Mutations in an antibody Fv designed against a bacterial acetyltransferase

Target acetyltransferase: MRVWKMDIGEGAIISRSAKLDKTNPRGIHIGKYSVVAFGAAILTHDWVNDRNRDVRIGDNCFIGAHAIILPGVTIGDNCIVSAASVVARDIPAGSLVAGNPARVVESNVKTTHYGIRVRERIEPPESHYVESRNPAEPRQR

Starting Fv, with its heavy (H:) and light (L:) chains each numbered sequentially: VH: EVQLQQSGPELEKPGASVKISCKASGYTFTYYDINWVKQSNGKSLEWIGNILPVLDIASYNQKFKGRATLTVDKSSSTAYMQLKSLTSEDSAVYYCARSASGDIPMAYWGQGTTLTVSS VL: DIQMTQSPASLSASVGETVTITCRASKNVNKFLAWYQQKQGKSPQLLVYNAKNLLEGVPSRFSGSGSGTQFSLKINSLQPEDFGSYYCQHDLTLPLTFGGGTKLEIK

This is the structural model for those sequences.
């Protein structure tokens, strides 16, 4: 259920190899149906200034493998953090970010559960294609 | 002692390709973005793109997409910028630059590589 | 893309004077604005990031201010080594874009 009193939303998937900072577990907030992939780190202690700072991740986000989320960062809903990115600032909802330091590569991104990207589909009459994509499988540890 | 050492001046003809190198030292090459910046007429600065070496992932300014290619050689800690289909408008000084840790943008710069494209 | 408009394009000043360079973004870039100095024949050098934070080793006579769309770089008590070109640059989203530069010349 709640280990370490972390705020983990319904349906969130957190890899067993993810490194969630246990020095301030109540400062970790992960929204519904968000994914924290293998080797990703969520840090809530600012060692340079010796203080705790909450990390907040919205709903339907994907935190890529080996990404690092620095203390005090808020990530809005429907964000994709590319693998190996280092997020040192707040990220607006609907953003794809990449790099070290991570910057917004694309805005107005829409996602479903597990941060799976939804593209606007071509509007054929009714015929058949469903907008949603298959959910991504959880990343291996 | 972060250092970025770029390759020397290039002289090329229109339609050719060029590949400029940026050798990094004094830090763990794989973990930091390398940015490429064009300076035209000793004045105008334009970001070409960047690459994160650990995953070989590049992002490009749309203006240069399709003509510029960013690559890395991790074993030699060297980044490359290739520019193809050269025109005289590509004559410029090209810099590589590394972001610093945290939220700090391009803090470390190479010395620049002058490219001259003439008939 | 976010356009950065920098003014003035050139500026003449004497050693010991105080100058201010301004930069306007076409869209709100929050605090995510950097200032660079470039001396003739040299690479750009970062002075200020996130609008107001001086890079380590930058003299305290430099100061950055502003947020949103309006930004300034102020140089108090100009020294001979401060003459050169100055550029603002946003780093909110890709692509990164620069201002047109300000050439600061000795009067």
């Amino acid at each position: 259920m709640r280990v370490w009193k972390m705020d983990i939303g319904e349906g969130a998937i957190i890899s067993r190899s993810a490194k969630l900072d246990k020095t301030n577990p109540r400062g970790i907030h992960i929204g519904k149906y968000s994914v924290v992939a293998f080797g990703a780190a969520i840090l809530t202690h600012d060692w340079v200034n010796d203080r705790n700072r909450d990390v907040r991740i919205g709903d339907n986000c994907f935190i890529g493998a080996h990404a690092i989320i620095l203390p005090g960062v808020t990530i809005g809903d429907n964000c994709i953090v590319s693998a190996a990115s280092v997020v040192a600032r707040d990220i607006p909802a609907g953003s794809l970010v990449a790099g070290n330091p991570a910057r917004v590569v694309e805005s107005n991104v829409k996602t479903t559960h597990y941060g799976i990207r939804v593209r606007e589909r071509i509007e054929p009459p009714e015929s058949h294609y469903v907008e949603s994509r298959n959910p991504a499988e959880p990343r291996q540890r | 002692e972060v250092q970025l050492q770029q390759s020397g001046p290039e002289l090329e003809k229109p339609g050719a390709s060029v590949k400029i190198s940026c050798k990094a030292s004094g830090y763990t090459f794989t973990y930091y973005d390398i940015n490429w910046v064009k300076q035209s007429n000793g004045k105008s600065l334009e970001w070409i793109g960047n690459i994160l070496p650990v995953l070989d992932i590049a992002s490009y300014n749309q203006k240069f997409k399709g003509r510029a290619t960013l690559t890395v050689d991790k074993s030699s800690s060297t980044a490359y910028m290739q520019l193809k289909s050269l025109t005289s408008e590509d004559s410029a000084v090209y810099y590589c630059a590394r972001s610093a840790s945290g939220d700090i943008p391009m803090a470390y710069w190479g010395q620049g590589t002058t490219l001259t494209v003439s008939s | 893309d976010i356009q950065m408009t920098q003014s003035p394009a050139s500026l003449s000043a004497s050693v010991g004077e105080t100058v201010t360079i301004t930069c306007r973004a076409s869209k709100n870039v929050n605090k995510f604005l950097a200032w660079y100095q470039q001396k003739q024949g040299k690479s750009p050098q970062l002075l200020v990031y996130n609008a107001k934070n001086l890079l380590e080793g930058v003299p305290s006579r430099f100061s950055g201010s502003g947020s949103g769309t309006q930004f300034s770089l102020k140089i108090n008590s100009l020294q001979p080594e401060d003459f050169g070109s100055y550029y603002c640059q946003h780093d909110l989203t890709l692509p990164l874009t620069f201002g047109g530069g300000t050439k600061l010349e000795i009067k």

Every structure and outcome here is computed, and none comes from a measurement.

Problem: H:Leu55, in CDR-H2, rests against target Ala83 and Ala84. How does H:L55F look for binding?

Solution: Promising: predicted binding improves. Phenylalanine meets the same alanines, and H:Leu52 gains a contact with target Gly99, so the benefit may lie in how the whole loop sits. This mutant becomes the parent, the best design so far, on which further mutations are made.

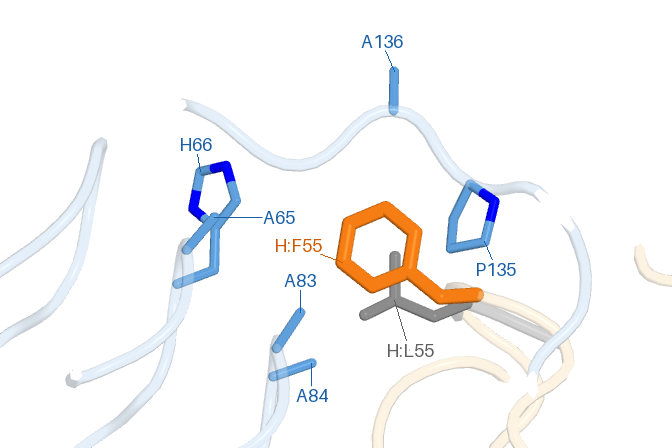
H:L55F, with the old side chain (gray) overlaid on the new (orange), near target Ala65, His66, Ala83 and Ala84 (blue). Each close-up shows one of several predicted models, with close polar atoms joined by dashes; some don't hold up in repeat predictions, and the text doesn't count them.

Problem: H:Ser59, in CDR-H2, only grazes target Val105. Is H:S59M an upgrade or a downgrade?

Solution: Neither; the prediction is a sideways move. Methionine lies against Val105 and the binder shifts, but the added nonpolar contact brings no net gain. The parent stays.

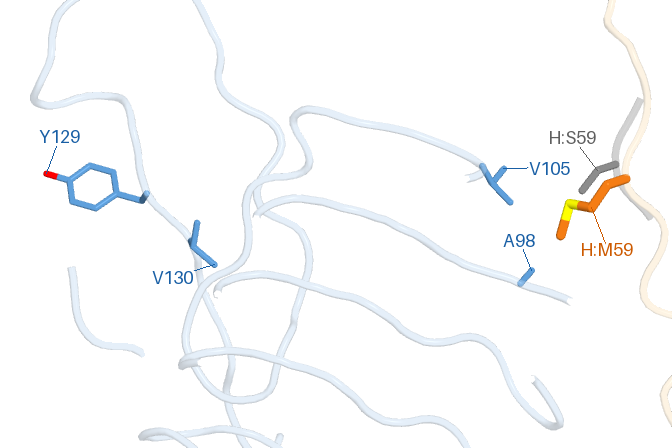
H:S59M with target Ala98 and Val105.

Problem: L:Thr93, in CDR-L3, sits against target Val104. Does L:T93I weaken the interaction?

Solution: No, the modelled interaction tightens. Isoleucine keeps the Val104 contact, the pose adjusts, and the H:Asp103 backbone gains a hydrogen bond to target Arg103. A wholly nonpolar side chain probably suits valine better than one bearing a hydroxyl. This mutant is the new parent.

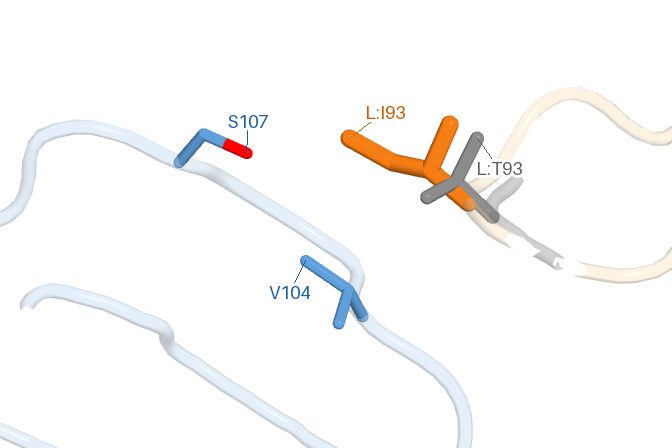
L:T93I with target Val104 and Ser107.

Problem: H:Ser99, in CDR-H3, contacts target Pro101. How does H:S99G look for binding?

Solution: Very poor; predicted binding deteriorates sharply, and the mutant is dropped. No reliable bound structure emerges. With nothing else changed, glycine may leave the base of the loop too loosely supported.

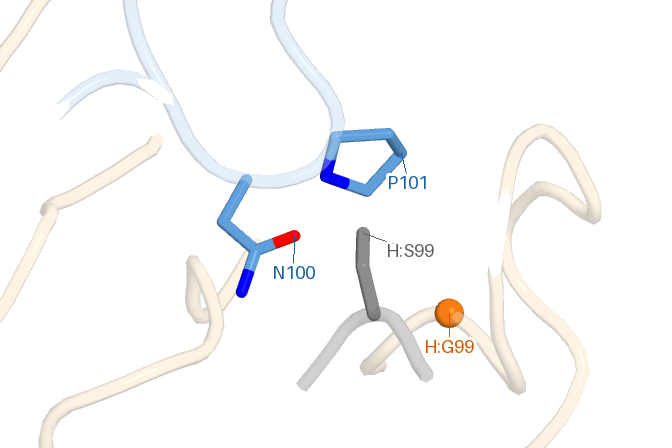
H:S99G with target Asn100 and Pro101.

Problem: H:Ser59 still only brushes target Val105. Is H:S59P an upgrade or a downgrade?

Solution: A predicted downgrade, so serine stays. Proline makes no consistent target contact, H:Leu52 loses target Gly99, and the H:Asp103 backbone loses its hydrogen bond to target Arg103. Proline restricts the backbone and lacks an amide hydrogen, so it may distort the strand and disturb contacts farther away.

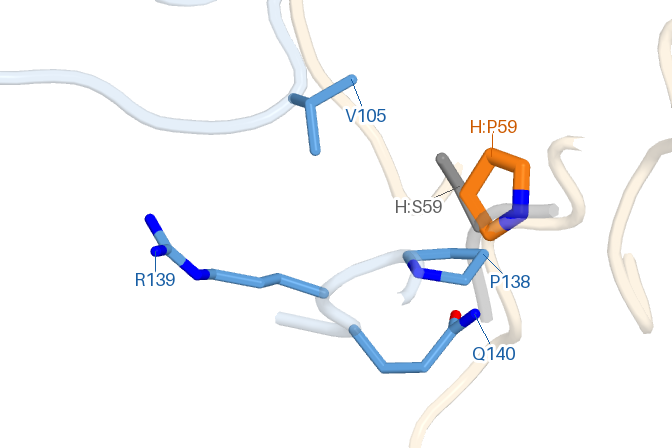
H:S59P with target Val105, Pro138, Arg139 and Gln140.

Problem: H:Asp103, in CDR-H3, touches target Ala88 and forms salt bridges with target Arg89 and Arg103. L:Leu94, in CDR-L3, shares a backbone-to-backbone hydrogen bond with target Val104. Does H:D103A together with L:L94K weaken the interaction?

Solution: Yes, it is predicted to weaken greatly, and neither mutation is kept. The binder cannot be placed with confidence. Removing a negative charge and adding a positive one near two arginines is a plausible cause, though the two effects cannot be separated.

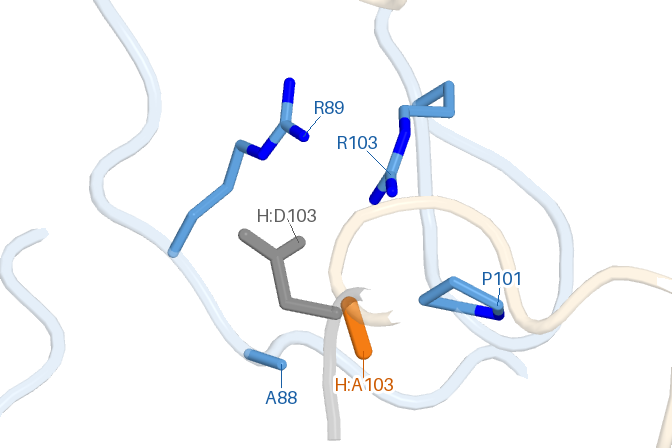
H:D103A, overlaid on the parent's pose, with target Ala88, Arg89, Pro101 and Arg103.

Problem: L:Phe32, in CDR-L1, lies against target Arg89. How does L:F32Q look for binding?

Solution: Very poor; computed binding falls steeply, and phenylalanine stays. Glutamine still contacts Arg89 and even hydrogen-bonds to it, but the H:Asp103 backbone bond to target Arg103 disappears. An aromatic face can pair favorably with arginine's flat, charged group, and a flexible amide is probably a poor substitute here.

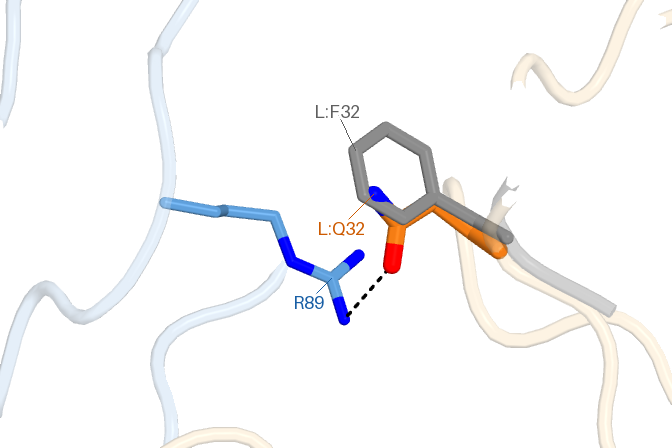
L:F32Q with target Arg89.

Problem: H:Tyr32, in CDR-H1, skims target Asn100, while H:Ser99 contacts target Pro101. Is H:Y32L with H:S99G an upgrade or a downgrade?

Solution: Neither; predicted binding is about level, and the parent stands. H:Leu32 settles against Asn100, H:Gly99 hardly reaches Pro101, and H:Asp33 gains a backbone-to-backbone hydrogen bond with Asn100. Since H:S99G alone does so badly in the same parent, leucine appears to compensate, perhaps by seating CDR-H1 closer to the target.

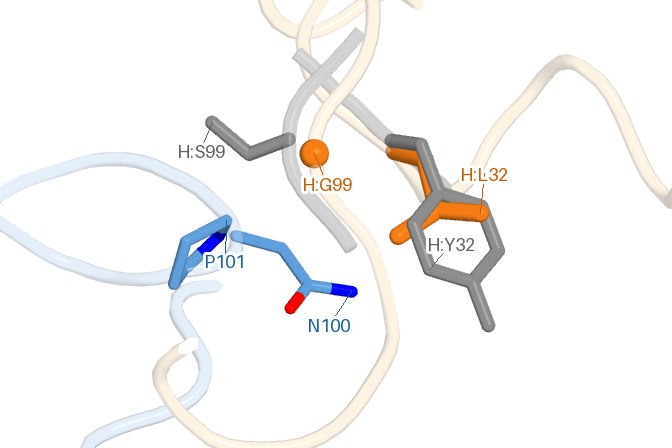
H:Y32L and H:S99G with target Asn100 and Pro101.

Problem: L:Asp91, in CDR-L3, forms salt bridges with target Arg89 and Arg103, and its backbone hydrogen-bonds to Arg89. Does L:D91Y weaken the interaction?

Solution: Yes, the predicted loss is large, so aspartate stays. The mutant has no trustworthy pose. Tyrosine cannot replace the salt bridges, and its bulk may also crowd the arginines.

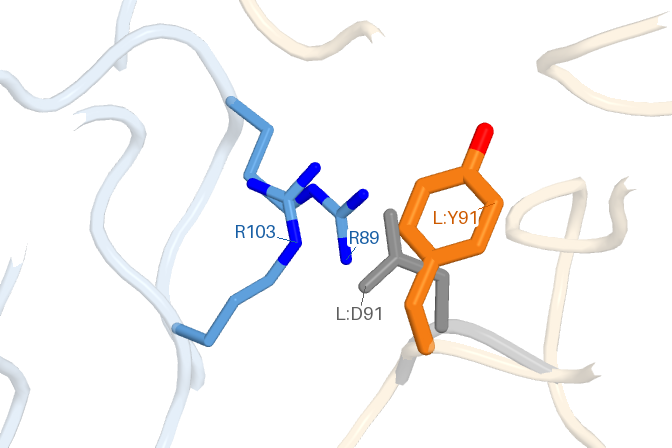
L:D91Y, overlaid on the parent's pose, with target Arg89 and Arg103.

Problem: H:Ser59 remains at the edge of target Val105. How does H:S59I look for binding?

Solution: Unremarkable, with predicted binding about the same and the parent retained. Isoleucine makes only glancing contact with target Ala98 and Val105. As with methionine, extra nonpolar bulk seems to offer little here.

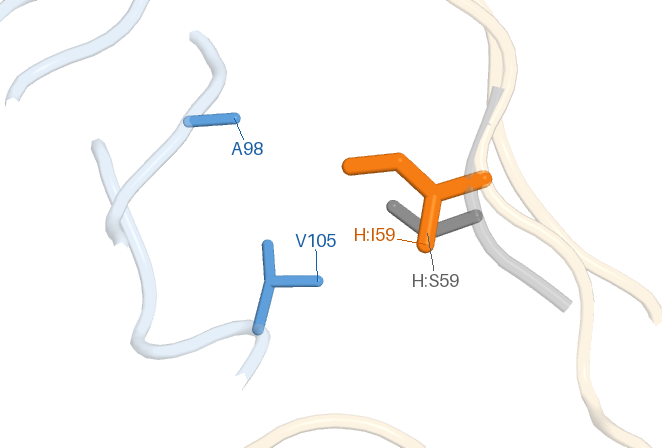
H:S59I with target Ala98 and Val105.

Problem: H:Ser99 meets target Pro101, and H:Asp103 pairs with target Arg89 and Arg103. Is H:S99W with H:D103G an upgrade or a downgrade?

Solution: A severe predicted downgrade, and both are discarded. There is no dependable complex to inspect. Glycine gives up the charge pairing and tryptophan may be too large for its site, but either or both could be responsible.

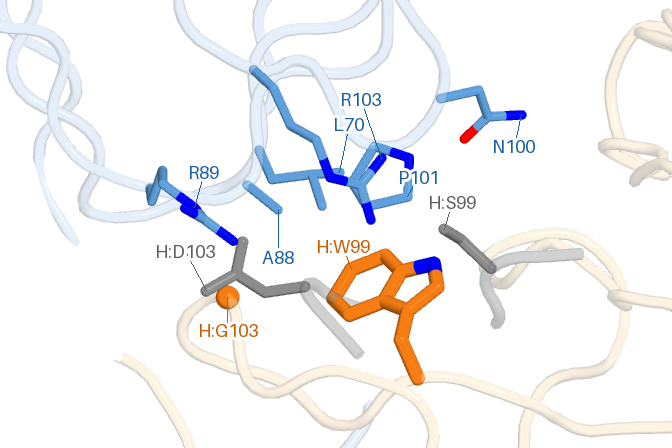
H:S99W and H:D103G with target Arg89, Asn100, Pro101 and Arg103.

Problem: L:Leu94 holds target Val104 through a hydrogen bond between their backbones. Does L:L94Y weaken the interaction?

Solution: No, the modelled interaction is essentially unaffected, and leucine stays. Tyrosine preserves the bond and leans on target Arg103 and Val105. The backbone pairing, which either residue can supply, may matter more than the added surface.

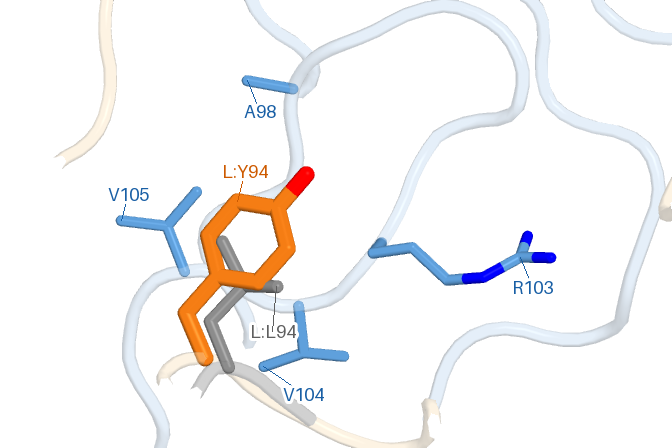
L:L94Y with target Ala98, Arg103, Val104 and Val105.

Problem: H:Ala100, in CDR-H3, scarcely contacts target Pro101. How does H:A100G look for binding?

Solution: Promising: binding is predicted to improve, and this mutant becomes the parent. Glycine is just as marginal against Pro101, though the pose changes. The contacts do not explain the gain; added backbone freedom may let the loop settle better.

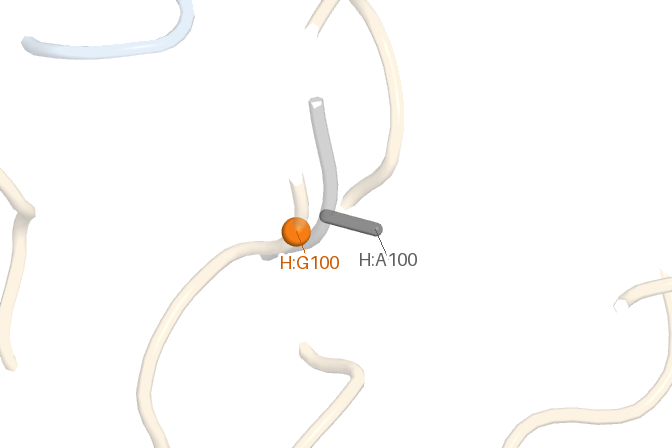
A close view of H:A100G.

Problem: H:Tyr32 lightly touches target Asn100, and H:Phe55 now rests on target His66, Ala83 and Ala84. Is H:Y32I with H:F55S an upgrade or a downgrade?

Solution: A predicted upgrade, and both mutations pass into the parent. H:Ile32 only grazes Asn100, H:Ser55 only grazes Ala83, the binder moves, and H:Ser99 loses a hydrogen bond to the Asn100 backbone. These sparser contacts do not account for the result, and neither mutation can be credited alone. In this setting, an aromatic ring at H:55 appears dispensable.

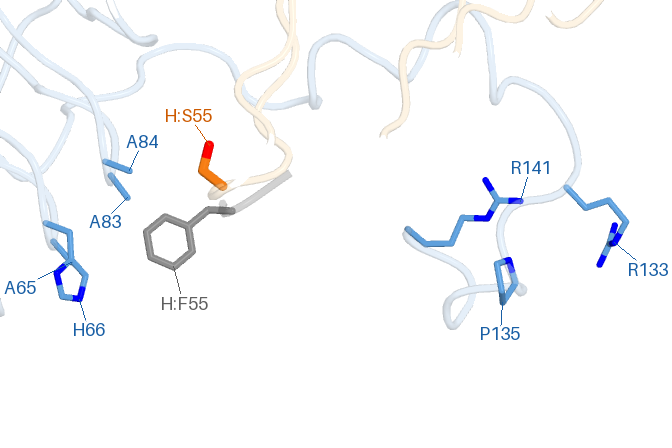
H:F55S with target Ala65, His66, Ala83 and Ala84.

Problem: H:Tyr31, in CDR-H1, hydrogen-bonds through its backbone to target Asn100. Does H:Y31R weaken the interaction?

Solution: No, the computed interaction is much the same, and the parent is kept. Arginine makes the same backbone bond, which probably explains why so different a side chain is tolerated.

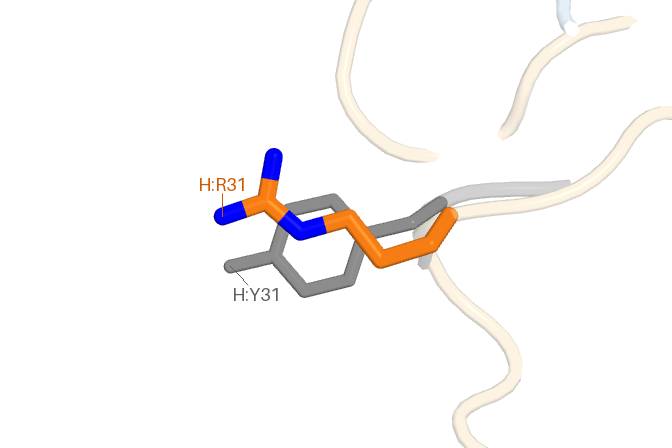
A close view of H:Y31R.

The best design carries H:Y32I, H:L55S (by way of phenylalanine), H:A100G and L:T93I. It is predicted to bind far better than the starting Fv, and its interface is modelled with confidence.

Its sequence: VH: EVQLQQSGPELEKPGASVKISCKASGYTFTYIDINWVKQSNGKSLEWIGNILPVSDIASYNQKFKGRATLTVDKSSSTAYMQLKSLTSEDSAVYYCARSGSGDIPMAYWGQGTTLTVSS VL: DIQMTQSPASLSASVGETVTITCRASKNVNKFLAWYQQKQGKSPQLLVYNAKNLLEGVPSRFSGSGSGTQFSLKINSLQPEDFGSYYCQHDLILPLTFGGGTKLEIK

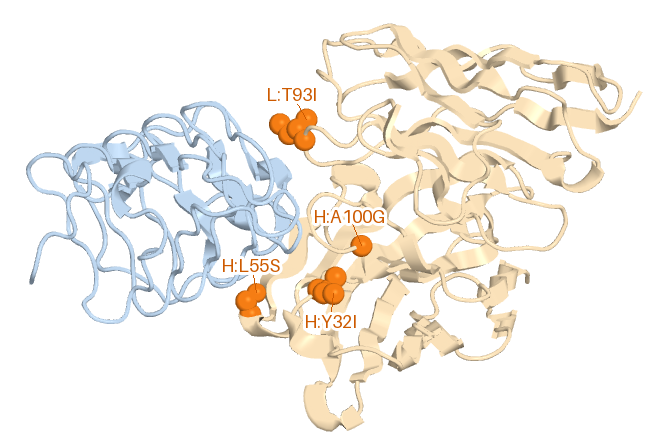
The final complex, with the target pale blue, the binder pale orange and side chains that differ from the start as orange spheres.

The predictions favor a binder that meets target Arg89 and Arg103 with aspartates at H:103 and L:91, and lays an aromatic ring against Arg89 from L:32. Along the target strand, they favor nonpolar isoleucine at L:93 beside Val104, with leucine or tyrosine at L:94 providing the backbone pairing. The target loop from Gly99 to Pro101 is held by the backbone of H:31 and by H:Asp33, nonpolar H:Leu52 and small H:Ser99. Glycine is favored at H:100, as is the combination of H:Ile32 and H:Ser55, although direct contacts explain neither.

The predictions argue against removing either arginine-facing aspartate, replacing the L:32 ring with glutamine, putting proline at H:59, or changing H:Ser99 to glycine on its own. Lysine at L:94 and tryptophan at H:99 are suspect, but appear only alongside the loss of H:Asp103. Extra bulk directed at target Val105 brings no predicted benefit.